The target is a phosphotyrosine protein phosphatase I domain-containing protein from Bacillota.

Target sequence: MKDLMFVCTGNTCRSPMAEGLAKKMMGNKKAMILSRGISVNLEEPANLSAVNAMEKKHISIKNHKSKRFDPREVTDNMLILTMTSRHETYLKYHYPMLEDRVHALLAYINLTGNIEDPYGMNQEVYDQCADQLEAAISKLMDQLDQ

Starting minibinder sequence: QEERKREKRELLQIEPEENIALEVEVFFLLEDFEKGKVSREEAEEKMLKILEKHGPKHPEEYLEIFKRIIQ

The two are predicted to dock like this:
Amino acid sequence: MKDLMFVCTGNTCRSPMAEGLAKKMMGNKKAMILSRGISVNLEEPANLSAVNAMEKKHISIKNHKSKRFDPREVTDNMLILTMTSRHETYLKYHYPMLEDRVHALLAYINLTGNIEDPYGMNQEVYDQCADQLEAAISKLMDQLDQ
Amino acid sequence: QEERKREKRELLQIEPEENIALEVEVFFLLEDFEKGKVSREEAEEKMLKILEKHGPKHPEEYLEIFKRIIQ
Repeated sequence: MKDLMFVCTGNTCRSPMAEGLAKKMMGNKKAMILSRGISVNLEEPANLSAVNAMEKKHISIKNHKSKRFDPREVTDNMLILTMTSRHETYLKYHYPMLEDRVHALLAYINLTGNIEDPYGMNQEVYDQCADQLEAAISKLMDQLDQ
Repeated sequence: QEERKREKRELLQIEPEENIALEVEVFFLLEDFEKGKVSREEAEEKMLKILEKHGPKHPEEYLEIFKRIIQ
């Protein structure tokens, strides 16, 4: 089983939802699943709209606290999945030793585009983001089981 | 090529722990410039807005190094 880390900017919107979805889909399988942000100063809870989007899927992220990406937390078999290609570029620039571990999520599963930032937008946009993440992570899990 | 890589590292290290959000925005602006998504003039204008937004201790040092990189 691969360990998973999802990365976005602030770790309050996209990546906490991705972490919650992946944990639900992983079920009883033994894997570490984390989410982090590249620009985190203080621990903050997940955005309320992200919490609400996950509650609609019967997933709780109420106890999430944002954390900055730390390469010391990357395990030997960890896959690092970024919400966008520019997050991927950022991590590869700052941590070239991790280049083979870091992939934009959609590109990794052979899809185009990015998981766009819902910050500052209404609940419908967060729900659509959660649906997009659910579909992407479901496809990811199918590939990892092969 | 080596000098630009050194200047980029220098720019991104001016106040790394105090202004991580600034560093991230500058990193993305440089990527946009390198990919041709913004002109030199647009990059300078955007850099000034980033500096105004984040209010770093040494805005003139950021701007000086940034201008050398994009020239």

Nothing here has been tested at the bench: every structure and every effect on binding is a model's prediction.

In trial 1, what happens to predicted binding with Gln1→Ser + Lys5→Glu + Ala21→Ser is that it goes up. On the binder's second helix, Ala21 only grazes the target's loop residue Ser39, whereas serine adds a hydroxyl that hydrogen bonds to it. Glu5, on the first helix, brushes the target's Tyr93, and position 1 stays out of contact. The hydrogen bond is a plausible source of the gain, though the mutations arrive together. All three enter the running best.

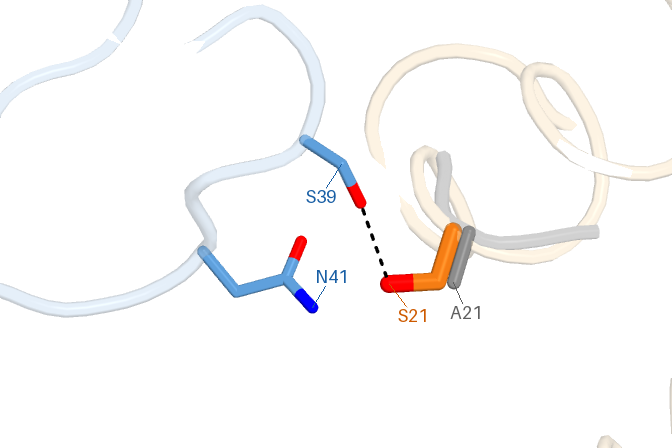
Ala21→Ser beside the target's Ser39 and Asn41, with the old side chain gray, the new one orange and target residues blue. Throughout, dashed lines are the polar contacts of just the one model drawn; the text goes by what most predictions agree on, which may be fewer bonds.

In trial 2, engagement of the target by the Arg9→Asn + Ile20→Ala variant is predicted to wane. In the running best, Arg9 lightly touches the target's Tyr93, while Ile20, early in the second helix, rests against the target's Ser39 and Arg68. Alanine probably cannot fill that space, but the variant has no reliable modelled pose in which to check.

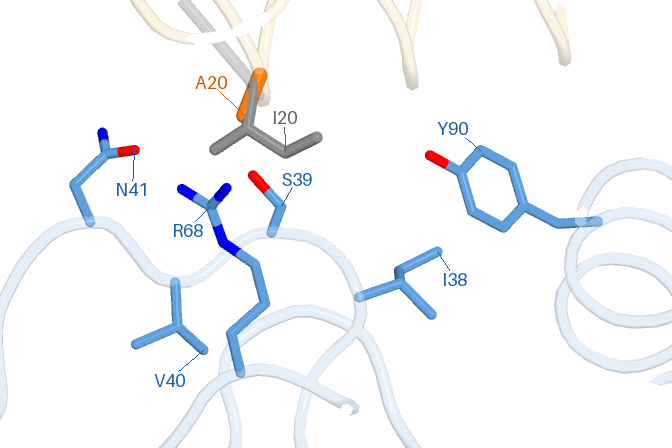
Ile20→Ala with the target's Ser39, Asn41 and Arg68.

In trial 3, owing to Glu17→Asp + Phe27→Ile, the modelled complex weakens sharply. Glu17 has no lasting contact in the running best, but Phe27, on the second helix, lies against Thr89, Tyr90 and Tyr93 of a target helix. No dependable pose emerges. Isoleucine is hydrophobic too, so the likely loss is the reach and flat face of the ring.

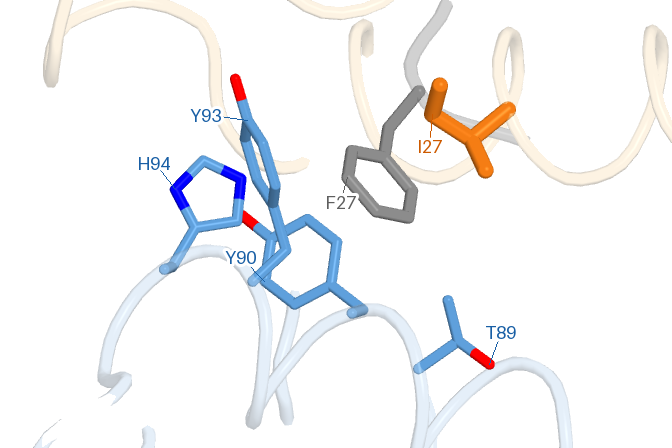
Phe27→Ile among the target's Thr89, Tyr90, Tyr93 and His94.

Trial 4 brings Lys8→Val + Ser21→Thr + Phe27→Trp, and predicted binding goes down steeply. Valine is shorter than the lysine that leans on the target's Tyr93, threonine adds a methyl beside the hydroxyl that bonds to the target's Ser39, and tryptophan enlarges the ring at 27. Any of these could spoil the fit, and the model cannot place the variant with confidence.

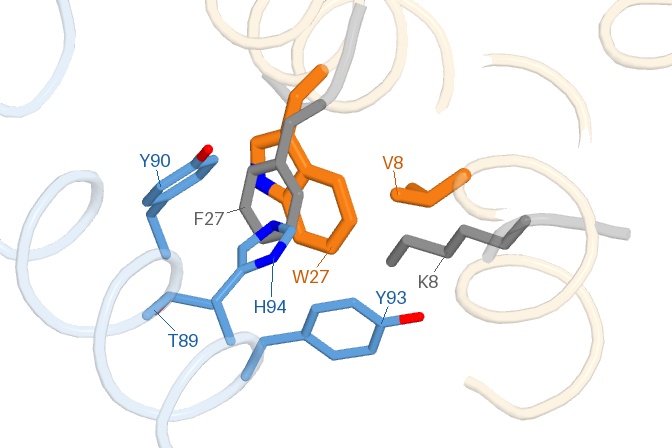
Phe27→Trp and Lys8→Val near the target's Thr89, Tyr90 and Tyr93.

In trial 5, the Arg9→Tyr + Ile20→Ala variant is expected to engage the target less well. Tyr9 skims the target's Tyr93 much as arginine does. Ala20 only brushes the target's Ser39, Asn41 and Arg68, giving up the firm packing of isoleucine. Ala20 also appears in trial 2, with a similar decline, which suggests that this position needs more bulk.

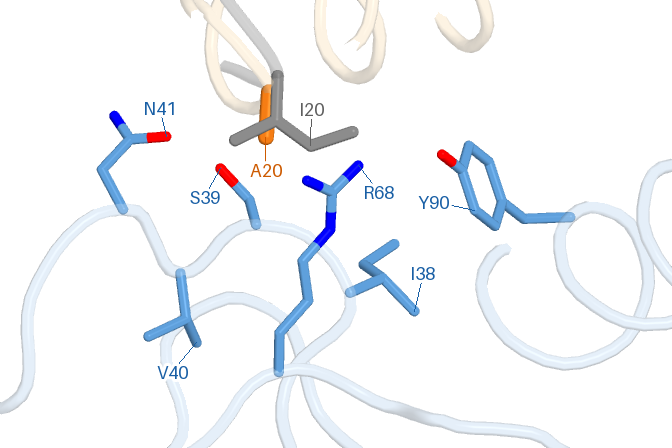
Ile20→Ala facing the target's Ser39, Asn41 and Arg68.

In trial 6, Ile20→Gln + Phe27→Ser leaves the predicted complex much weaker. The variant has no trustworthy pose. Glutamine puts a flexible, polar chain where isoleucine meets the target's Ser39 and Arg68, and serine removes the ring from beside the target's Tyr90 and Tyr93. Both sacrifice nonpolar surface, and their shares of the loss cannot be separated.

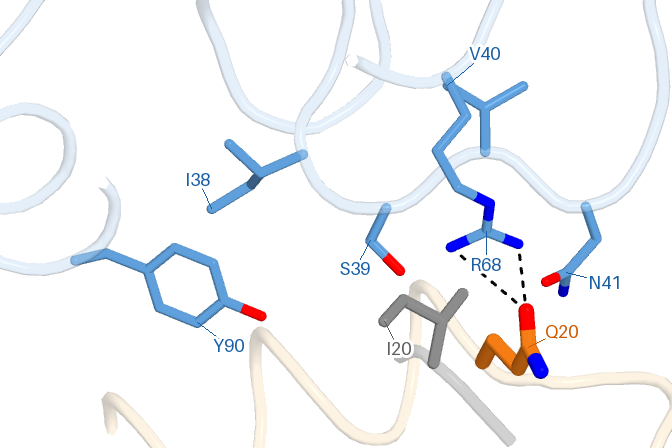
Ile20→Gln near the target's Ser39, Asn41 and Arg68.

In trial 7, what happens with Leu12→Phe + Pro16→Ala is that computed binding goes up. Leu12, on the first helix, packs against the target's Tyr93, and the broader phenylalanine reaches the target's His94 as well, although the binder's Lys8 loses its hold on Tyr93. An aromatic ring plausibly suits these ring-shaped neighbors. Position 16 makes no lasting contact either way, but replacing proline could affect the helix. Both mutations join the running best.

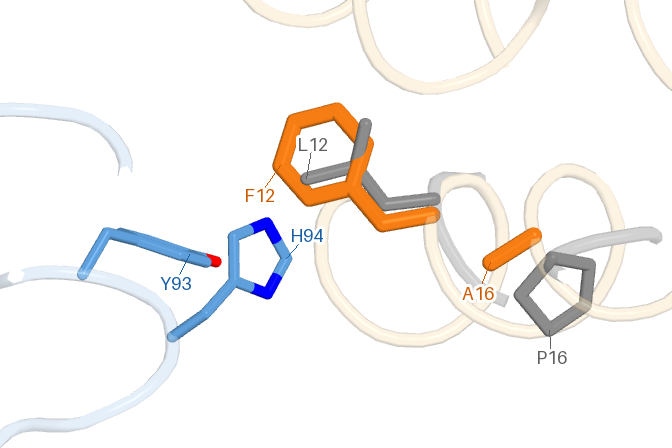
Leu12→Phe and Pro16→Ala, shown with the target's Tyr93 and His94.

In trial 8, predicted engagement by the Phe12→Leu + Phe28→Trp + Glu31→Leu variant wanes sharply. Leu12 no longer reaches the target's His94. On the second helix, Phe28 lies against the target's Ile38, Arg86 and Tyr90, whereas tryptophan trades Tyr90 for His87 and hydrogen bonds to the Arg86 backbone. Leu31 exchanges a salt bridge to Arg86 for packing on the target's Thr89. Elsewhere in the binder, Lys8 regains Tyr93, but Glu5 stops packing on it and Val24 slips off the target's Ser39. With so much rearranged, no single mutation can be blamed.

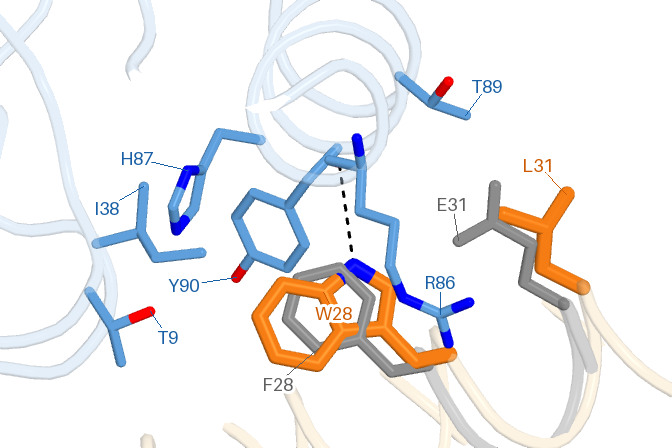
Phe28→Trp and Glu31→Leu with the target's Ile38, Arg86, His87, Thr89 and Tyr90.

In trial 9, owing to Ile20→Val + Asp32→His, the complex is predicted to weaken greatly. Valine trims the side chain that rests on the target's Ser39 and Arg68. Histidine removes the negative charge with which Asp32, late in the second helix, forms a salt bridge to the target's Arg86. Either loss could matter, and the variant's placement is too uncertain to say more.

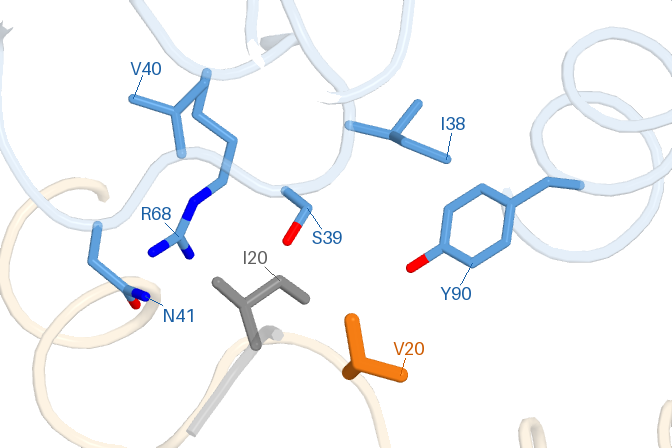
Ile20→Val laid onto the earlier design's pose, near the target's Ser39 and Arg68.

Trial 10 introduces Ile20→Gln + Phe28→Asp, and expected binding falls a long way. No convincing pose is found. Besides making position 20 polar, the variant replaces the ring that covers the target's Ile38, Arg86 and Tyr90 with a short acid. Aspartate might seem a natural partner for arginine, but it supplies little nonpolar surface and is costly to shield from water.

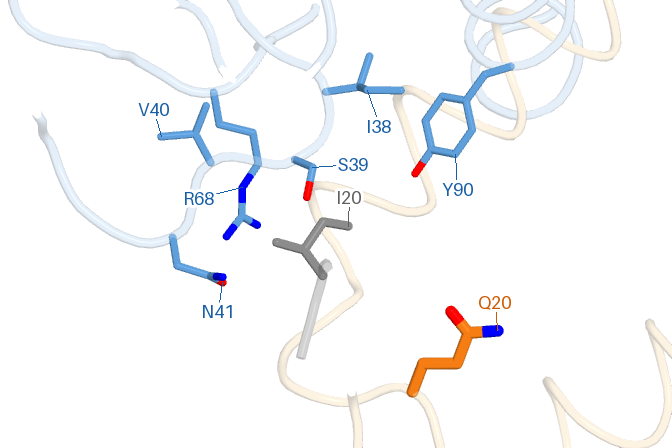
Ile20→Gln overlaid on the earlier design's pose, beside the target's Ser39 and Arg68.

In trial 11, the Phe27→Glu + Glu31→Trp variant engages the target far less well in the model. Glutamate brings a charge to the site against the target's Thr89, Tyr90 and Tyr93, and tryptophan replaces the salt bridge to the target's Arg86 with a bulky ring. The pose is unresolved. Isoleucine, tryptophan, serine and glutamate at 27 have each accompanied a large decline, hinting that phenylalanine fits particularly well.

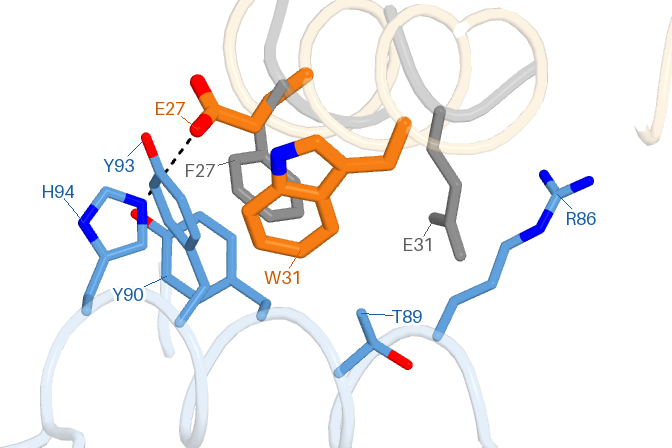
Phe27→Glu and Glu31→Trp with the target's Arg86, Thr89, Tyr90 and Tyr93.

In trial 12, Glu5→Met + Val24→Phe greatly weakens the modelled complex. In the running best, Glu5 packs against the target's Tyr93 and hydrogen bonds to it, a bond methionine is poorly equipped to make. Val24, on the second helix, nestles among the target's Ile38, Ser39 and Tyr90, where phenylalanine may simply be too big. Without a credible pose, the crowding remains a guess.

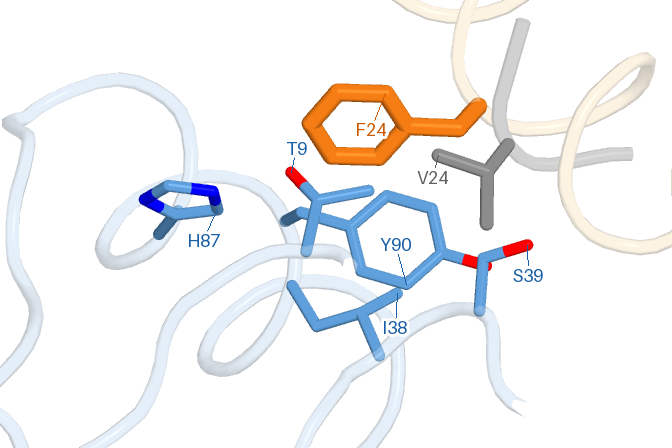
Val24→Phe among the target's Ile38, Ser39, His87 and Tyr90.

In trial 13, what happens to predicted binding with Phe12→Leu + Ser21→Ala is that it drops steeply. Both mutations restore starting residues. Leu12 keeps the target's Tyr93 but lets go of His94, and Ala21 cannot make the hydrogen bonds that Ser21 now forms with the target's Ser39 and Asn41. The binder's Lys8 returns to Tyr93, apparently without making up the difference.

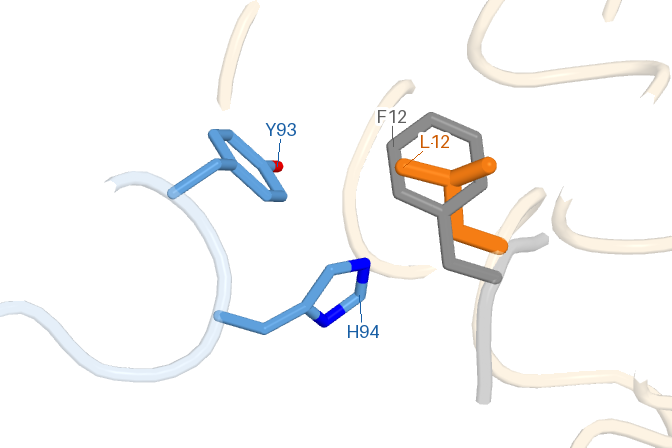
Phe12→Leu beside the target's Tyr93 and His94.

In trial 14, computed engagement by the Arg9→Phe + Phe12→Leu variant wanes greatly. Phe9 merely grazes the target's Tyr93, and Leu12 here has no lasting contact at all. The binder's Glu5 also loses its hydrogen bond and packing with Tyr93. A ring one helical turn earlier seems to be no substitute for the ring at 12.

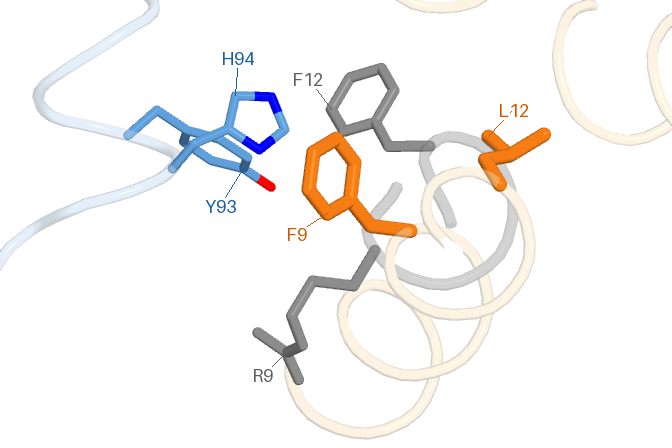
Phe12→Leu and Arg9→Phe with the target's Tyr93 and His94.

In trial 15, owing to Glu5→Asp + Phe12→Met + Glu23→Lys, the predicted complex becomes much weaker. Asp5 keeps the charge but only brushes the target's Tyr93, probably for lack of length, and Met12 just skims the target's His94. Glu23, on the second helix, packs on the target's Tyr90 and hydrogen bonds to it and to His94. Lysine, which cannot accept hydrogen bonds through its charged tip, keeps none of this.

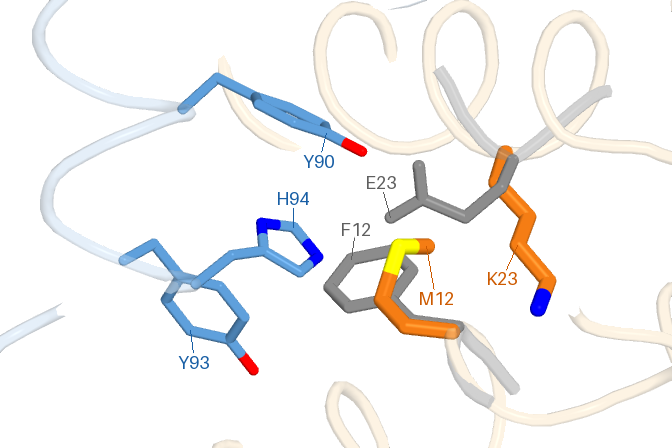
Phe12→Met and Glu23→Lys near the target's Tyr90, Tyr93 and His94.

Trial 16 makes Leu29→Val + Glu31→Leu, and predicted binding goes up substantially. Position 29, on the second helix, has no lasting target contact before or after. Leu31 gives up the salt bridge to the target's Arg86 and packs on the target's Thr89, while the binder's Asp32 still pairs with Arg86. Nonpolar packing may be worth more here than the charge pair, though Val29 could contribute indirectly. Leu31 also appears in trial 8, so that decline probably reflects its companions. Both mutations pass into the running best.

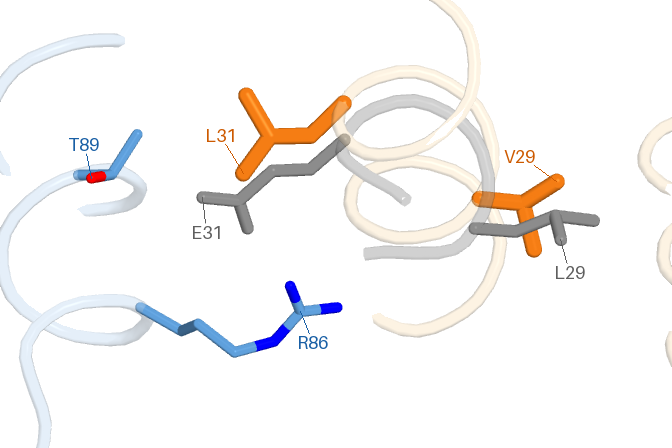
Glu31→Leu and Leu29→Val, shown with the target's Arg86 and Thr89.

In trial 17, the Glu5→Gln + Leu31→Val variant is expected to engage the target far more weakly. Val31 still packs on the target's Thr89, but Gln5 barely reaches the target's Tyr93 and loses the hydrogen bond. The binder's Ser21 and Phe28 also release the target's Asn41 and Tyr90, respectively, suggesting a broader shift. An unfavorable approach of the binder's Lys37 to the target's Arg86 disappears, without rescuing the variant.

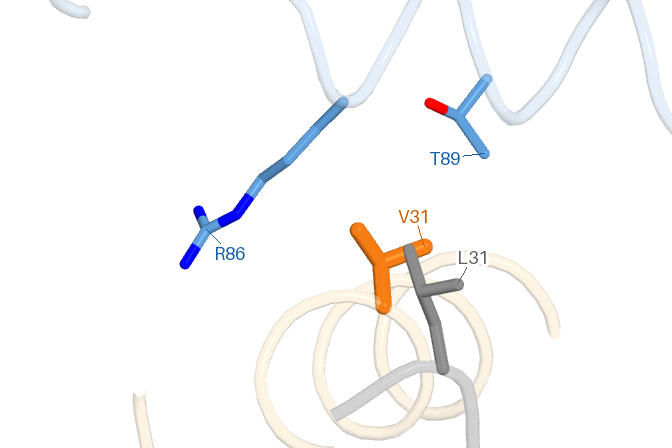
Leu31→Val beside the target's Arg86 and Thr89.

In trial 18, Asn19→His + Leu31→Phe weakens the modelled complex severely. Asn19, in the loop before the second helix, only lightly touches the target's Asn41, while Leu31 sits against the target's Thr89. Both replacements are larger, rigid rings that may fit poorly, but there is no reliable pose to show the cause.

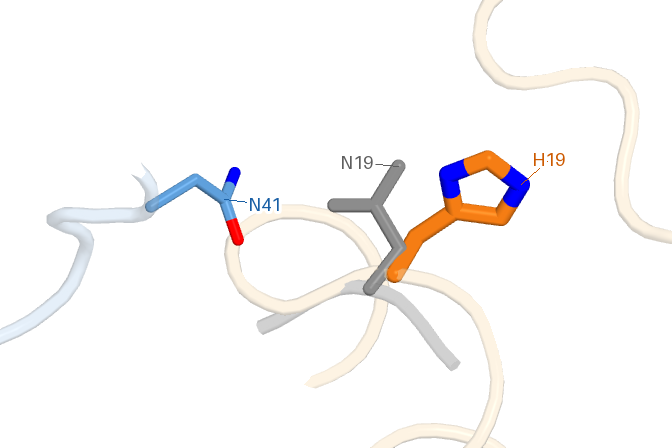
Asn19→His laid onto the earlier design's pose, next to the target's Asn41.

The best design overall comes from trial 16 and carries Gln1→Ser + Lys5→Glu + Leu12→Phe + Pro16→Ala + Ala21→Ser + Leu29→Val + Glu31→Leu. Its interface is modelled with confidence, and it is predicted to bind far better than the starting design.

Final sequence: SEEREREKRELFQIEAEENISLEVEVFFVLLDFEKGKVSREEAEEKMLKILEKHGPKHPEEYLEIFKRIIQ

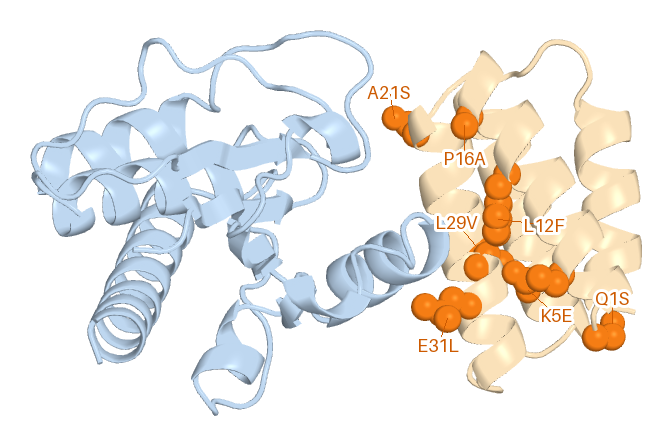
The whole final complex, with the target pale blue, the binder pale orange and side chains that differ from the start as orange spheres.

Because every trial combines mutations, the preferences at individual positions are inferences. Against the target helix bearing Thr89, Tyr90, Tyr93 and His94, the predictions favor phenylalanine at binder positions 12 and 27 and leucine at 31. They also favor glutamates at 5 and 23, long enough to hydrogen bond with Tyr93 and with Tyr90 and His94, respectively. The binder's Lys8 and Arg9 add packing against Tyr93.

Along the target's Ile38 to Asn41 loop, the predictions favor isoleucine at binder position 20, which also meets the target's Arg68, a small hydroxyl-bearing serine at 21, and a compact valine at 24. Near the target's Arg86, they favor phenylalanine at 28 for packing and aspartate at 32 for the salt bridge. The binder's Lys37 remains close to that arginine, a possible repulsion that no mutation at 37 has tested.

The predictions argue against polar or charged replacements at 20, 27 and 28, smaller side chains at 12 and 20, and giving up the acids at 5, 23 and 32. They also discourage larger rings at 24, 27, 28 and 31. What they favor on this target is nonpolar side chains of closely matched size, supported by polar groups that reach their partners.